Editing a nanobody against a Fontibacillus phosphopantetheine attachment site

The target is a phosphopantetheine attachment site from Fontibacillus: MNNTVYATIEATEIELLKIWRQLLNREVIDTTSNFFTLGCHSLLLVQAIEMIENKFNIRLSFETLLENLTIKDLVTVLHRESNGKVLIHETSNDNKKILNLLSDLDSLED

The starting binder is a nanobody: QVQLQESGGGLVQAGGSLRLSCAASGNTSDLYDMGWYRQAPGKEREFVAAILLDRFTKYADSVKGRFTISRDNAKNTVYLQMNSLKPEDTAVYYCASLGQGYWGQGTQVTVSS

Predicted complex (target, then binder):
């Protein structure tokens, strides 16, 4: 069993932001912007559904995603689908954060 | 290789209607998602409408209820029916294939009061 953490609304939004940053290869994303303004298309949105399922163990339909076209709307949907008990599936991505911190420590030898 | 060519722009009075066409030519079999974007002078290009997988239509809030996107696959053509036009709709309108990154050269729409 992987590490799981019950999420606040804010934590859910942060994880959705991470998903969209990966999908769009872009750091700054307005959580109130329509996905088509952000440059999404159907294949990218299908990838989003899979990433959301992997992160939250909630499988959204394509139709549900098309009815909720901002990150903020999806936060609301995820909390509704889970009766307010959103789980965040922690994976080896946290290991990359630790490795980055160790790399930063190595670079302090100026 | 795909070319997209818009047509149907022009000058129209506020409250009027225009129909834009986007003819696709070349290797068009993978154009699953098509859309319209617009750019007014001094503004960033903004989303107007999309038709996804030949069936799902989505619109920017500013045009909902006034604009309709449709597609005729036999003609490889996407349409934007624009009704109840406002001066704020003045822009160059671009057709795009979402995902593949093909863009037309744009057609000017000017709405006068």
């Amino acid at each position: 069993m992987n590490n799981t953490v019950y999420a606040t609304i804010e934590a859910t939004e942060i994880e959705l932001l991470k998903i969209w940053r990966q999908l769009l290869n872009r750091e700054v994303i307005d959580t109130t912007s329509n996905f088509f303004t952000l440059g999404c298309h159907s294949l990218l949105l299908v990838q989003a559904i899979e990433m959301i399922e992997n992160k939250f163990n909630i499988r959204l339909s394509f139709e549900t995603l098309l009815e909720n076209l901002t990150i903020k709307d999806l936060v609301t949907v995820l909390h509704r689908e889970s009766n307010g008990k959103v789980l965040i599936h922690e994976t080896s991505n946290d290991n990359k954060k630790i490795l980055n911190l160790l790399s930063d420590l190595d670079s302090l030898e100026d | 290789q795909v070319q997209l060519q818009e047509s149907g722009g022009g000058l129209v009075q506020a409250g009027g209607s225009l129909r834009l066409s986007c003819a696709a030519s070349g290797n068009t079999s993978d154009l699953y998602d098509m859309g319209w974007y617009r750019q007014a002078p001094g503004k960033e290009r903004e989303f107007v409408a999309a038709i996804l997988l030949d069936r799902f239509t989505k619109y920017a809030d500013s045009v909902k209820g006034r604009f309709t996107i449709s597609r005729d696959n036999a003609k490889n053509t996407v349409y934007l029916q624009m009704n109840s036009l406002k001066p704020e709709d003045t822009a160059v309108y671009y057709c795009a294939s979402l995902g593949q990154g093909y863009w037309g050269q744009g057609t000017q729409v000017t709405v006068s009061s």

The site combines a hydrophobic patch (target Phe36, Phe62, Leu66 and Leu69) with a more polar spot, where target His41 leads from a loop into a helix carrying Ser42 and Leu43. The binder covers the patch mostly with its CDR2 loop and meets target Ser42 with CDR1, while its framework residues Tyr37 and Phe47 reach target Phe36.

Residues are numbered sequentially along each chain, without an antibody scheme. All structures and binding outcomes here are computed rather than measured. Each candidate is built from the best design so far, called the reference, and compared with it.

Imagine changing binder aspartate 33 to serine, in CDR1. How would affinity compare? It is predicted to be far lower. Asp33 rests against target Ser42 and hydrogen bonds to both its side chain and its backbone. With serine, no reliable binding pose emerges, which suggests that a short, neutral hydroxyl cannot stand in for the carboxylate.

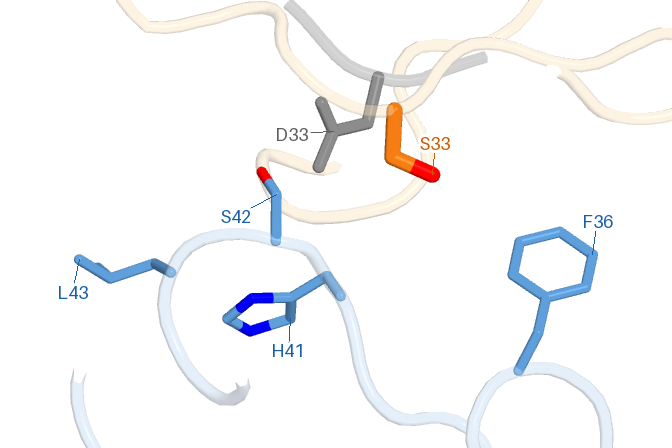
Binder aspartate 33 (old side chain, gray) to serine (new, orange), with target Phe36, His41, Ser42 and Leu43 in blue. The close-ups each come from a single predicted structure, whose polar contacts are dashed; the text counts only contacts that most of the models share.

Would editing binder lysine 58 to glutamine and glycine 99 to serine tighten or loosen the grip? Neither, by prediction, so the reference stays. In CDR2, Gln58 still lies against target Phe36, Leu66 and Leu69 but loses the hydrogen bond to the Leu66 backbone. In CDR3, Ser99 settles against target His41, which glycine only grazes. The effects may cancel, or both may be small.

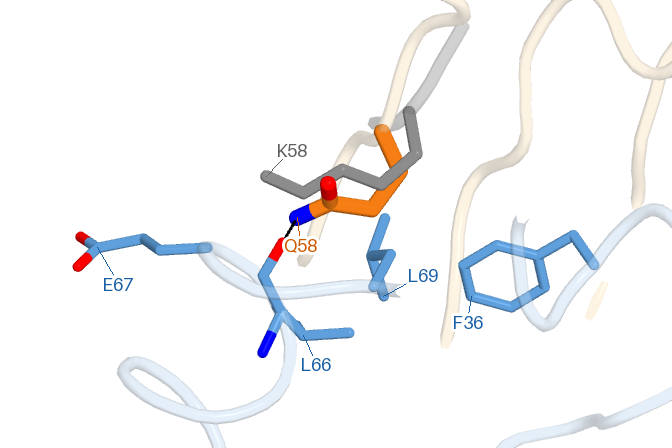
Binder lysine 58 to glutamine, with target Phe36, Leu66, Glu67 and Leu69.

Does changing binder glycine 99 to leucine improve the fit? No, modelled binding is about the same. Leucine reaches target His41 and Leu43, but the added contact brings no clear benefit, and the edit is not kept.

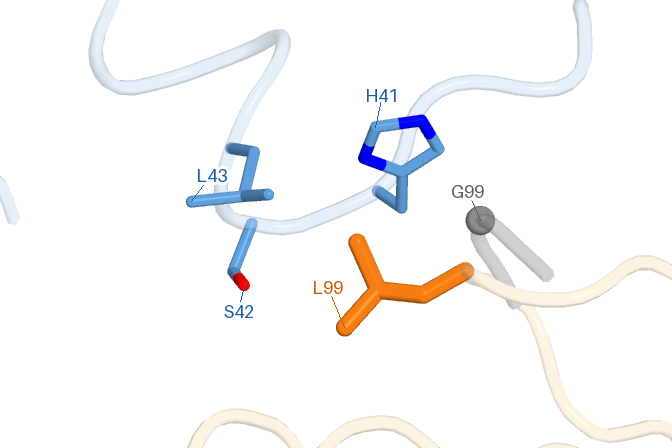
Binder glycine 99 to leucine, with target His41, Ser42 and Leu43.

Which binds more tightly, the reference or a candidate taking binder aspartate 33 to asparagine and lysine 58 to arginine? The reference, by a wide predicted margin. The candidate cannot be placed on the target with confidence. Both edits replace hydrogen-bonding residues, one facing target Ser42 and the other target Leu66, so this pair alone cannot assign the blame.

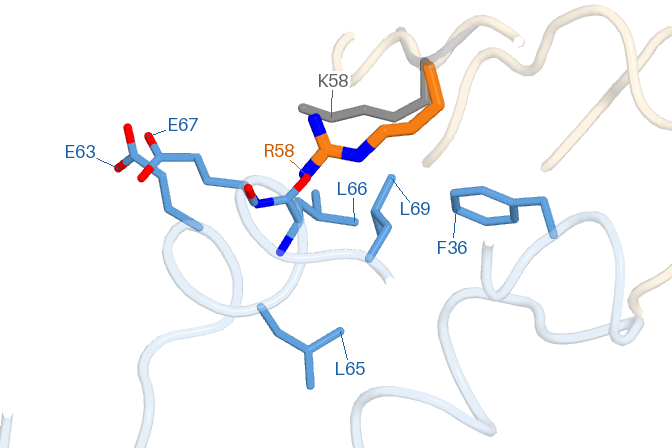
Binder lysine 58 to arginine, overlaid on the earlier pose, with target Phe36, Leu66, Glu67 and Leu69.

Suppose the only edit is binder tyrosine 59 to glutamate. What happens to affinity? It is predicted to rise, and this candidate becomes the reference. Neither residue holds a steady contact with the target from this CDR2 position. Elsewhere, binder Phe47 gains a backbone hydrogen bond to target Thr37, and binder Leu52 now meets target Phe62. The benefit may be indirect, though the contacts do not show how it arises.

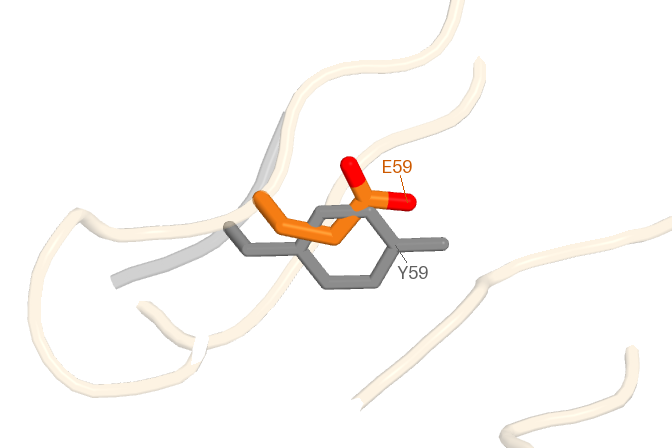
Binder tyrosine 59 to glutamate, with no target residue close enough to draw.

Would changing binder phenylalanine 56 to histidine tighten or loosen the grip? It is predicted to loosen it greatly. In CDR2, Phe56 lies across target Phe62, Glu63 and Leu66. Histidine keeps Leu66 and hydrogen bonds to Glu63, but lets go of Phe62. Binder Leu53 also loses target Ser42, while binder Leu98 gains target Phe36. The new contacts seem poor compensation for a larger, nonpolar ring on this patch.

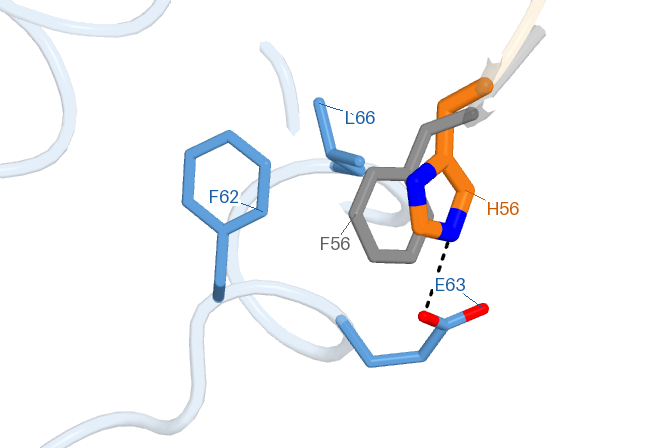
Binder phenylalanine 56 to histidine, with target Phe62, Glu63 and Leu66.

Does editing binder lysine 58 to threonine make the surfaces more complementary? Yes, computed binding improves, and Thr58 joins Glu59 in the reference. Threonine keeps lysine's contacts with target Phe36 and Leu69 and its hydrogen bond to the target Leu66 backbone, while giving up a salt bridge to target Glu67. No new contact explains the gain. Perhaps a short, branched side chain costs less to hold still than a flexible lysine.

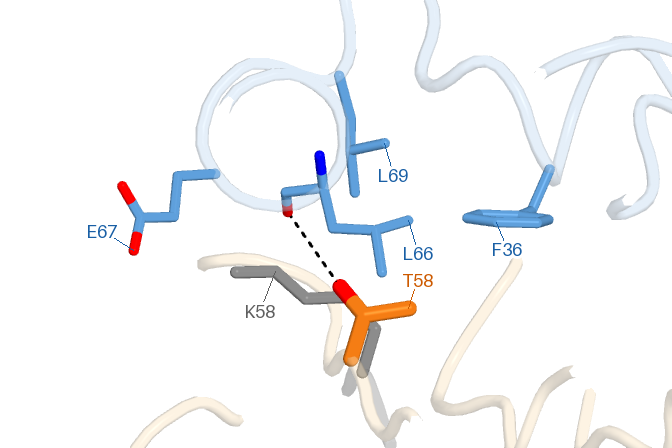
Binder lysine 58 to threonine, with target Phe36, Leu66, Glu67 and Leu69.

Compare this reference with a candidate changing binder glycine 99 to leucine: which holds the target more tightly? Neither, as the predictions look equivalent. Leucine again turns a glancing touch on target His41 into packing against His41 and Leu43, to little effect. The reference keeps glycine.

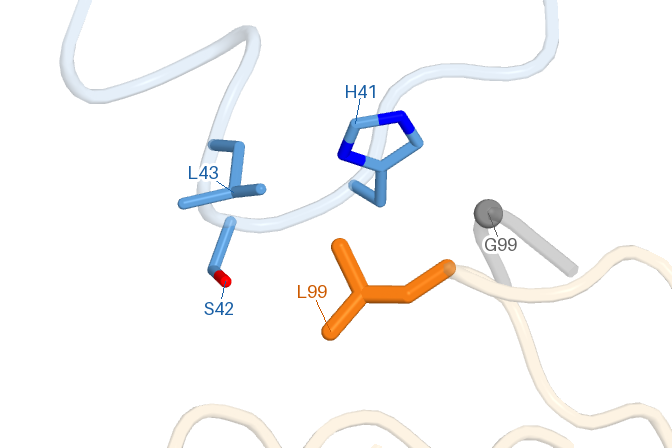
Binder glycine 99 to leucine, beside target His41, Ser42 and Leu43.

Picture a candidate that takes binder aspartate 33 to glycine. Where would its affinity stand? Far below the reference, by prediction, with no trustworthy pose. Glycine has no side chain to accept hydrogen bonds from target Ser42, and that loss is the likely cause.

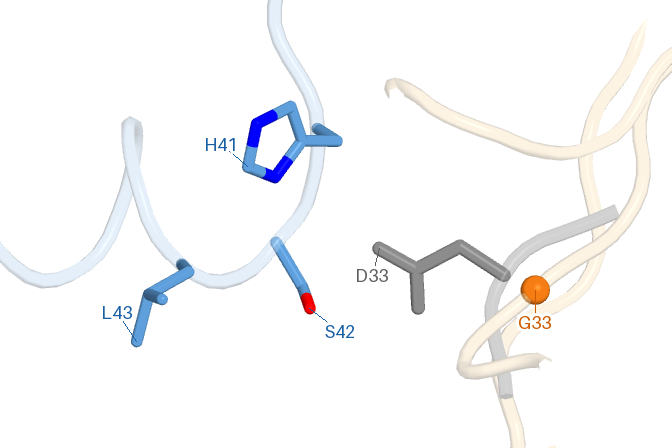
Binder aspartate 33 to glycine, overlaid on the earlier pose, with target His41, Ser42 and Leu43.

Would changing binder leucine 52 to aspartate and leucine 53 to isoleucine strengthen or weaken the hold? It is expected to weaken it sharply, and the pose becomes uncertain. In the reference's CDR2, Leu52 touches target Phe36, Phe62 and Leu66, and Leu53 touches target Ser42 and Phe62. Burying a charge among nonpolar groups is usually costly, but isoleucine's different branching could contribute too.

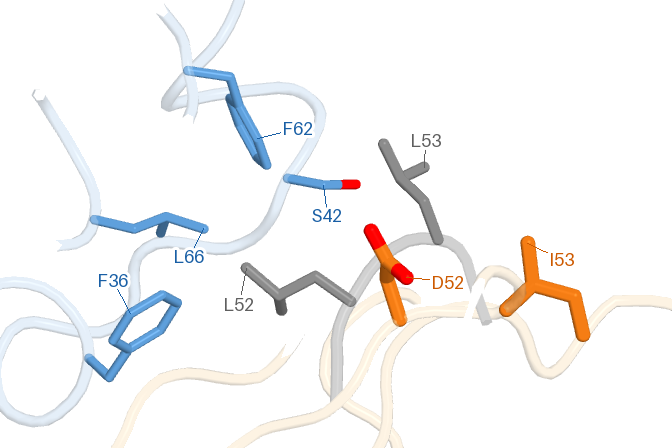
Binder leucine 52 to aspartate and leucine 53 to isoleucine, overlaid on the earlier pose, with target Phe36, Ser42, Phe62 and Leu66.

Does changing binder leucine 53 to proline improve the fit? No, predicted binding is much worse. Proline loses target Phe62 and only brushes Ser42, and binder Tyr37 stops packing against target Phe36. Proline has less reach and constrains the backbone, so it may disturb the loop as well as remove contacts.

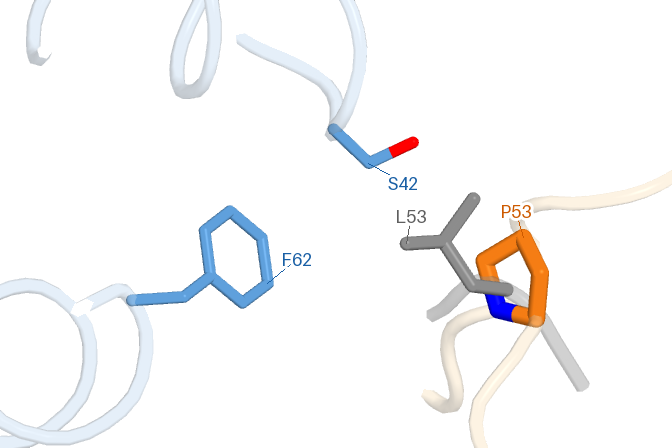
Binder leucine 53 to proline, with target Ser42 and Phe62.

Set the reference beside a candidate taking binder leucine 52 to glycine and phenylalanine 56 to arginine. Which binds better? The prediction strongly favors the reference, and the candidate finds no dependable pose. Both original side chains cover target Phe62 and Leu66. Removing one and charging the other probably strips that hydrophobic cover, though their shares cannot be separated.

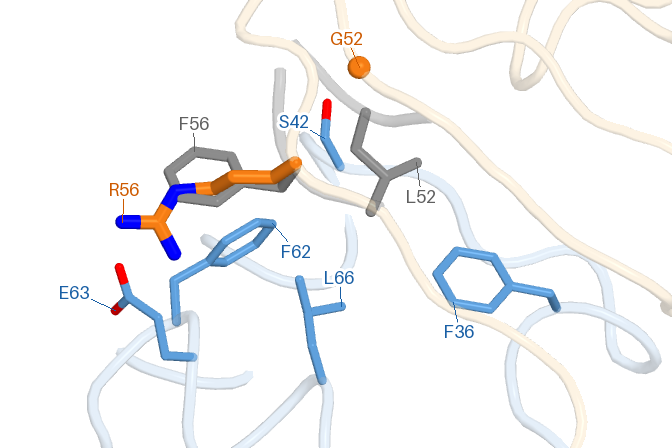
Binder leucine 52 to glycine and phenylalanine 56 to arginine, overlaid on the earlier pose, with target Phe36, Phe62, Glu63 and Leu66.

What if the sole edit is binder leucine 52 to serine? Computed affinity falls far below the reference, and the binder's placement is unresolved. Small, polar serine presumably cannot fill the space that leucine occupies between target Phe36, Phe62 and Leu66.

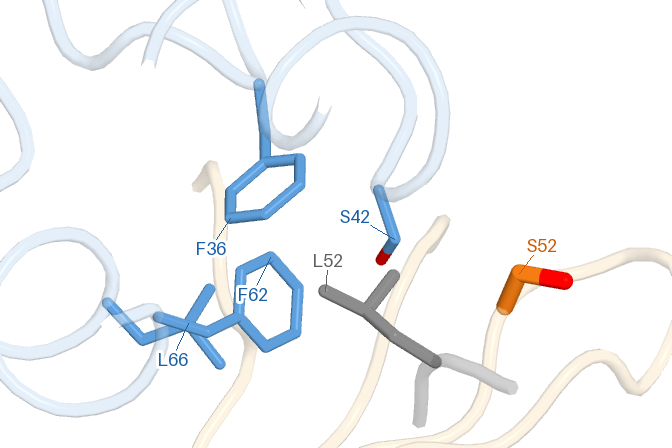
Binder leucine 52 to serine, with target Phe36, Ser42, Phe62 and Leu66.

Would editing binder leucine 98 to methionine and glycine 99 to leucine tighten or loosen the grip? It is predicted to tighten it, and both CDR3 edits enter the reference. Met98 rests on target Phe36 as leucine did, and binder Leu99 lies against target His41 and Leu43, although binder Thr58 loses target Leu69. Since Leu99 alone changes little, the gain probably comes from the flexible methionine or from the pairing. Methionine's effect on its own is unknown.

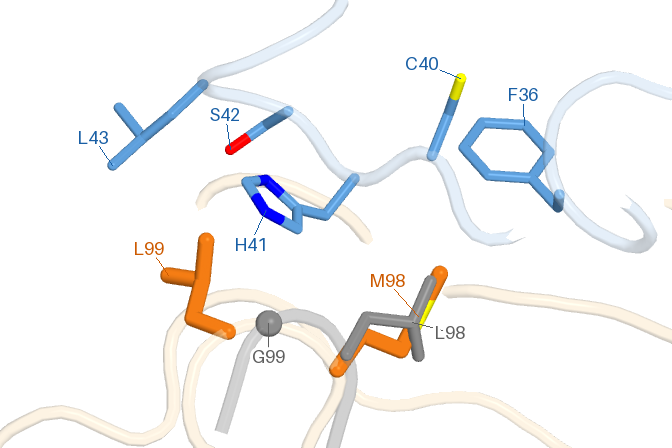
Binder leucine 98 to methionine and glycine 99 to leucine, with target Phe36, His41 and Leu43.

Does changing binder methionine 98 to isoleucine give a better match? No, modelled binding worsens greatly. Isoleucine leaves target Phe36 and touches His41 instead. Binder Thr58 recovers target Leu69 and the hydrogen bond to the Leu66 backbone, without rescuing the candidate. Leucine and methionine both reach target Phe36, so branching next to the backbone may steer isoleucine away.

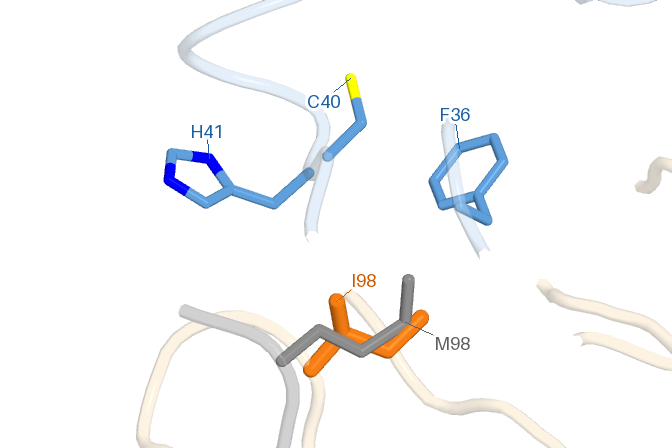
Binder methionine 98 to isoleucine, with target Phe36, Cys40 and His41.

Which is tighter, the reference or a candidate taking binder leucine 99 to valine? They are predicted to be about equal, and leucine stays. The smaller valine still contacts target His41 and Leu43, suggesting that exact size matters little here.

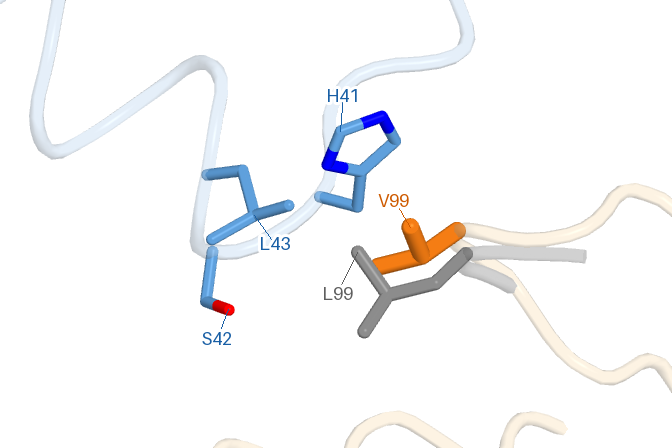
Binder leucine 99 to valine, with target His41, Ser42 and Leu43.

Imagine editing binder leucine 52 to phenylalanine. How would affinity compare? It is predicted to be lower. The ring keeps target Phe36 and Leu66 but trades Phe62 for Ser42. Binder Asp33 no longer packs against target Ser42, and binder Leu53 loses both Ser42 and Phe62, although binder Thr58 gains contacts with target Leu66 and Leu69. Phenylalanine has the nonpolar character for this spot, but its bulk seems to crowd its neighbors.

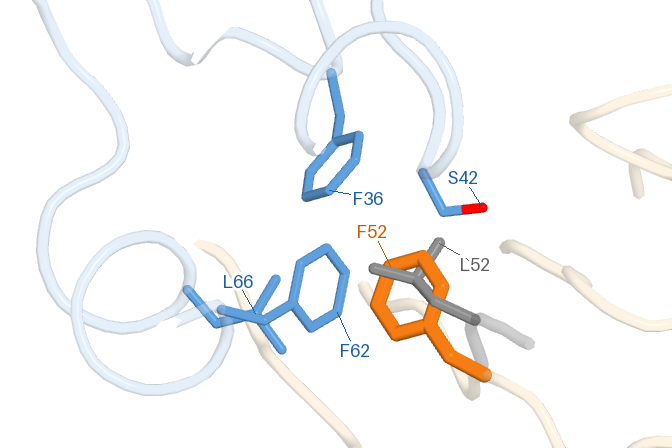
Binder leucine 52 to phenylalanine, with target Phe36, Ser42, Phe62 and Leu66.

Would changing binder aspartate 33 to asparagine, on its own, tighten or loosen the grip? It is predicted to loosen it greatly, with no convincing pose. Asparagine nearly matches aspartate in shape, but is neutral and replaces one accepting oxygen with a donor group. Target Ser42 sits at the start of a helix, where exposed backbone NH groups tend to favor a negative charge. That could explain why serine, glycine and asparagine all fare poorly.

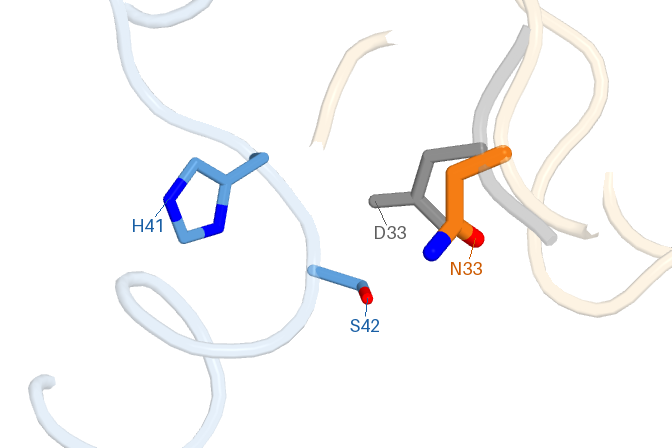
Binder aspartate 33 to asparagine, overlaid on the earlier pose, with target His41 and Ser42.

Does editing binder leucine 52 to tyrosine and phenylalanine 56 to lysine improve the fit? No, computed binding is far worse, and no reliable pose is found. Tyrosine may crowd the space beside target Phe36 and Phe62, while lysine puts a charge where a ring covers target Phe62 and Leu66. Either edit, or both, could be responsible.

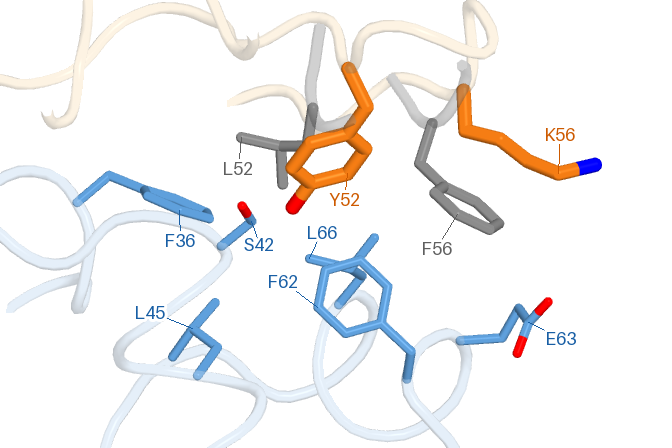
Binder leucine 52 to tyrosine and phenylalanine 56 to lysine, overlaid on the earlier pose, with target Phe36, Ser42, Phe62, Glu63 and Leu66.

The best design overall carries Thr58, Glu59, Met98 and Leu99. It is predicted to bind far better than the starting nanobody, and its interface is modelled with confidence.

Its sequence is: QVQLQESGGGLVQAGGSLRLSCAASGNTSDLYDMGWYRQAPGKEREFVAAILLDRFTTEADSVKGRFTISRDNAKNTVYLQMNSLKPEDTAVYYCASMLQGYWGQGTQVTVSS

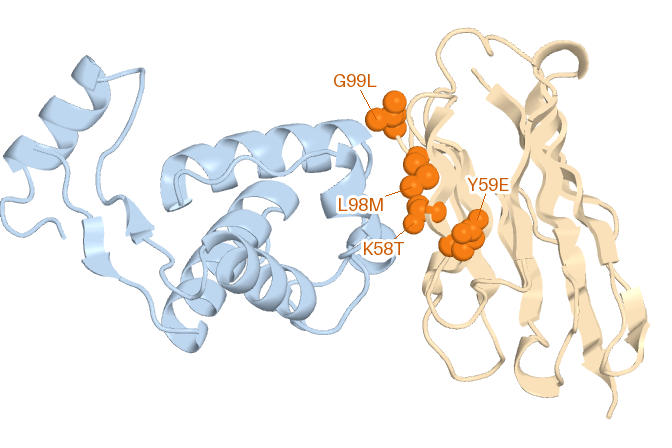
The whole final complex, with the target in pale blue, the binder in pale orange and the side chains that differ from the start as orange spheres.

For this target, the predictions favor a charged anchor beside a closely fitted hydrophobic surface. The anchor is binder Asp33, hydrogen bonded to target Ser42, and even asparagine does not replace it. Binder Leu52, Leu53 and Phe56 together cover target Phe36, Phe62 and Leu66, with medium-sized nonpolar side chains favored at 52 and 53 and a nonpolar ring at 56. Binder Tyr37 and Phe47 add framework contacts around target Phe36, though no candidate tests them.

Around that core, the predictions prefer threonine to lysine at binder position 58, and glutamate to tyrosine at 59, where there is no steady target contact. In CDR3 they favor a methionine at 98 that reaches target Phe36, paired with leucine or valine at the tolerant position 99. The changes they argue against are a neutral residue at binder position 33, a small polar or bulky aromatic one at 52, proline at 53, histidine at 56 and isoleucine at 98. Charges at 52 or 56 also look unfavorable, though they appear only alongside other edits.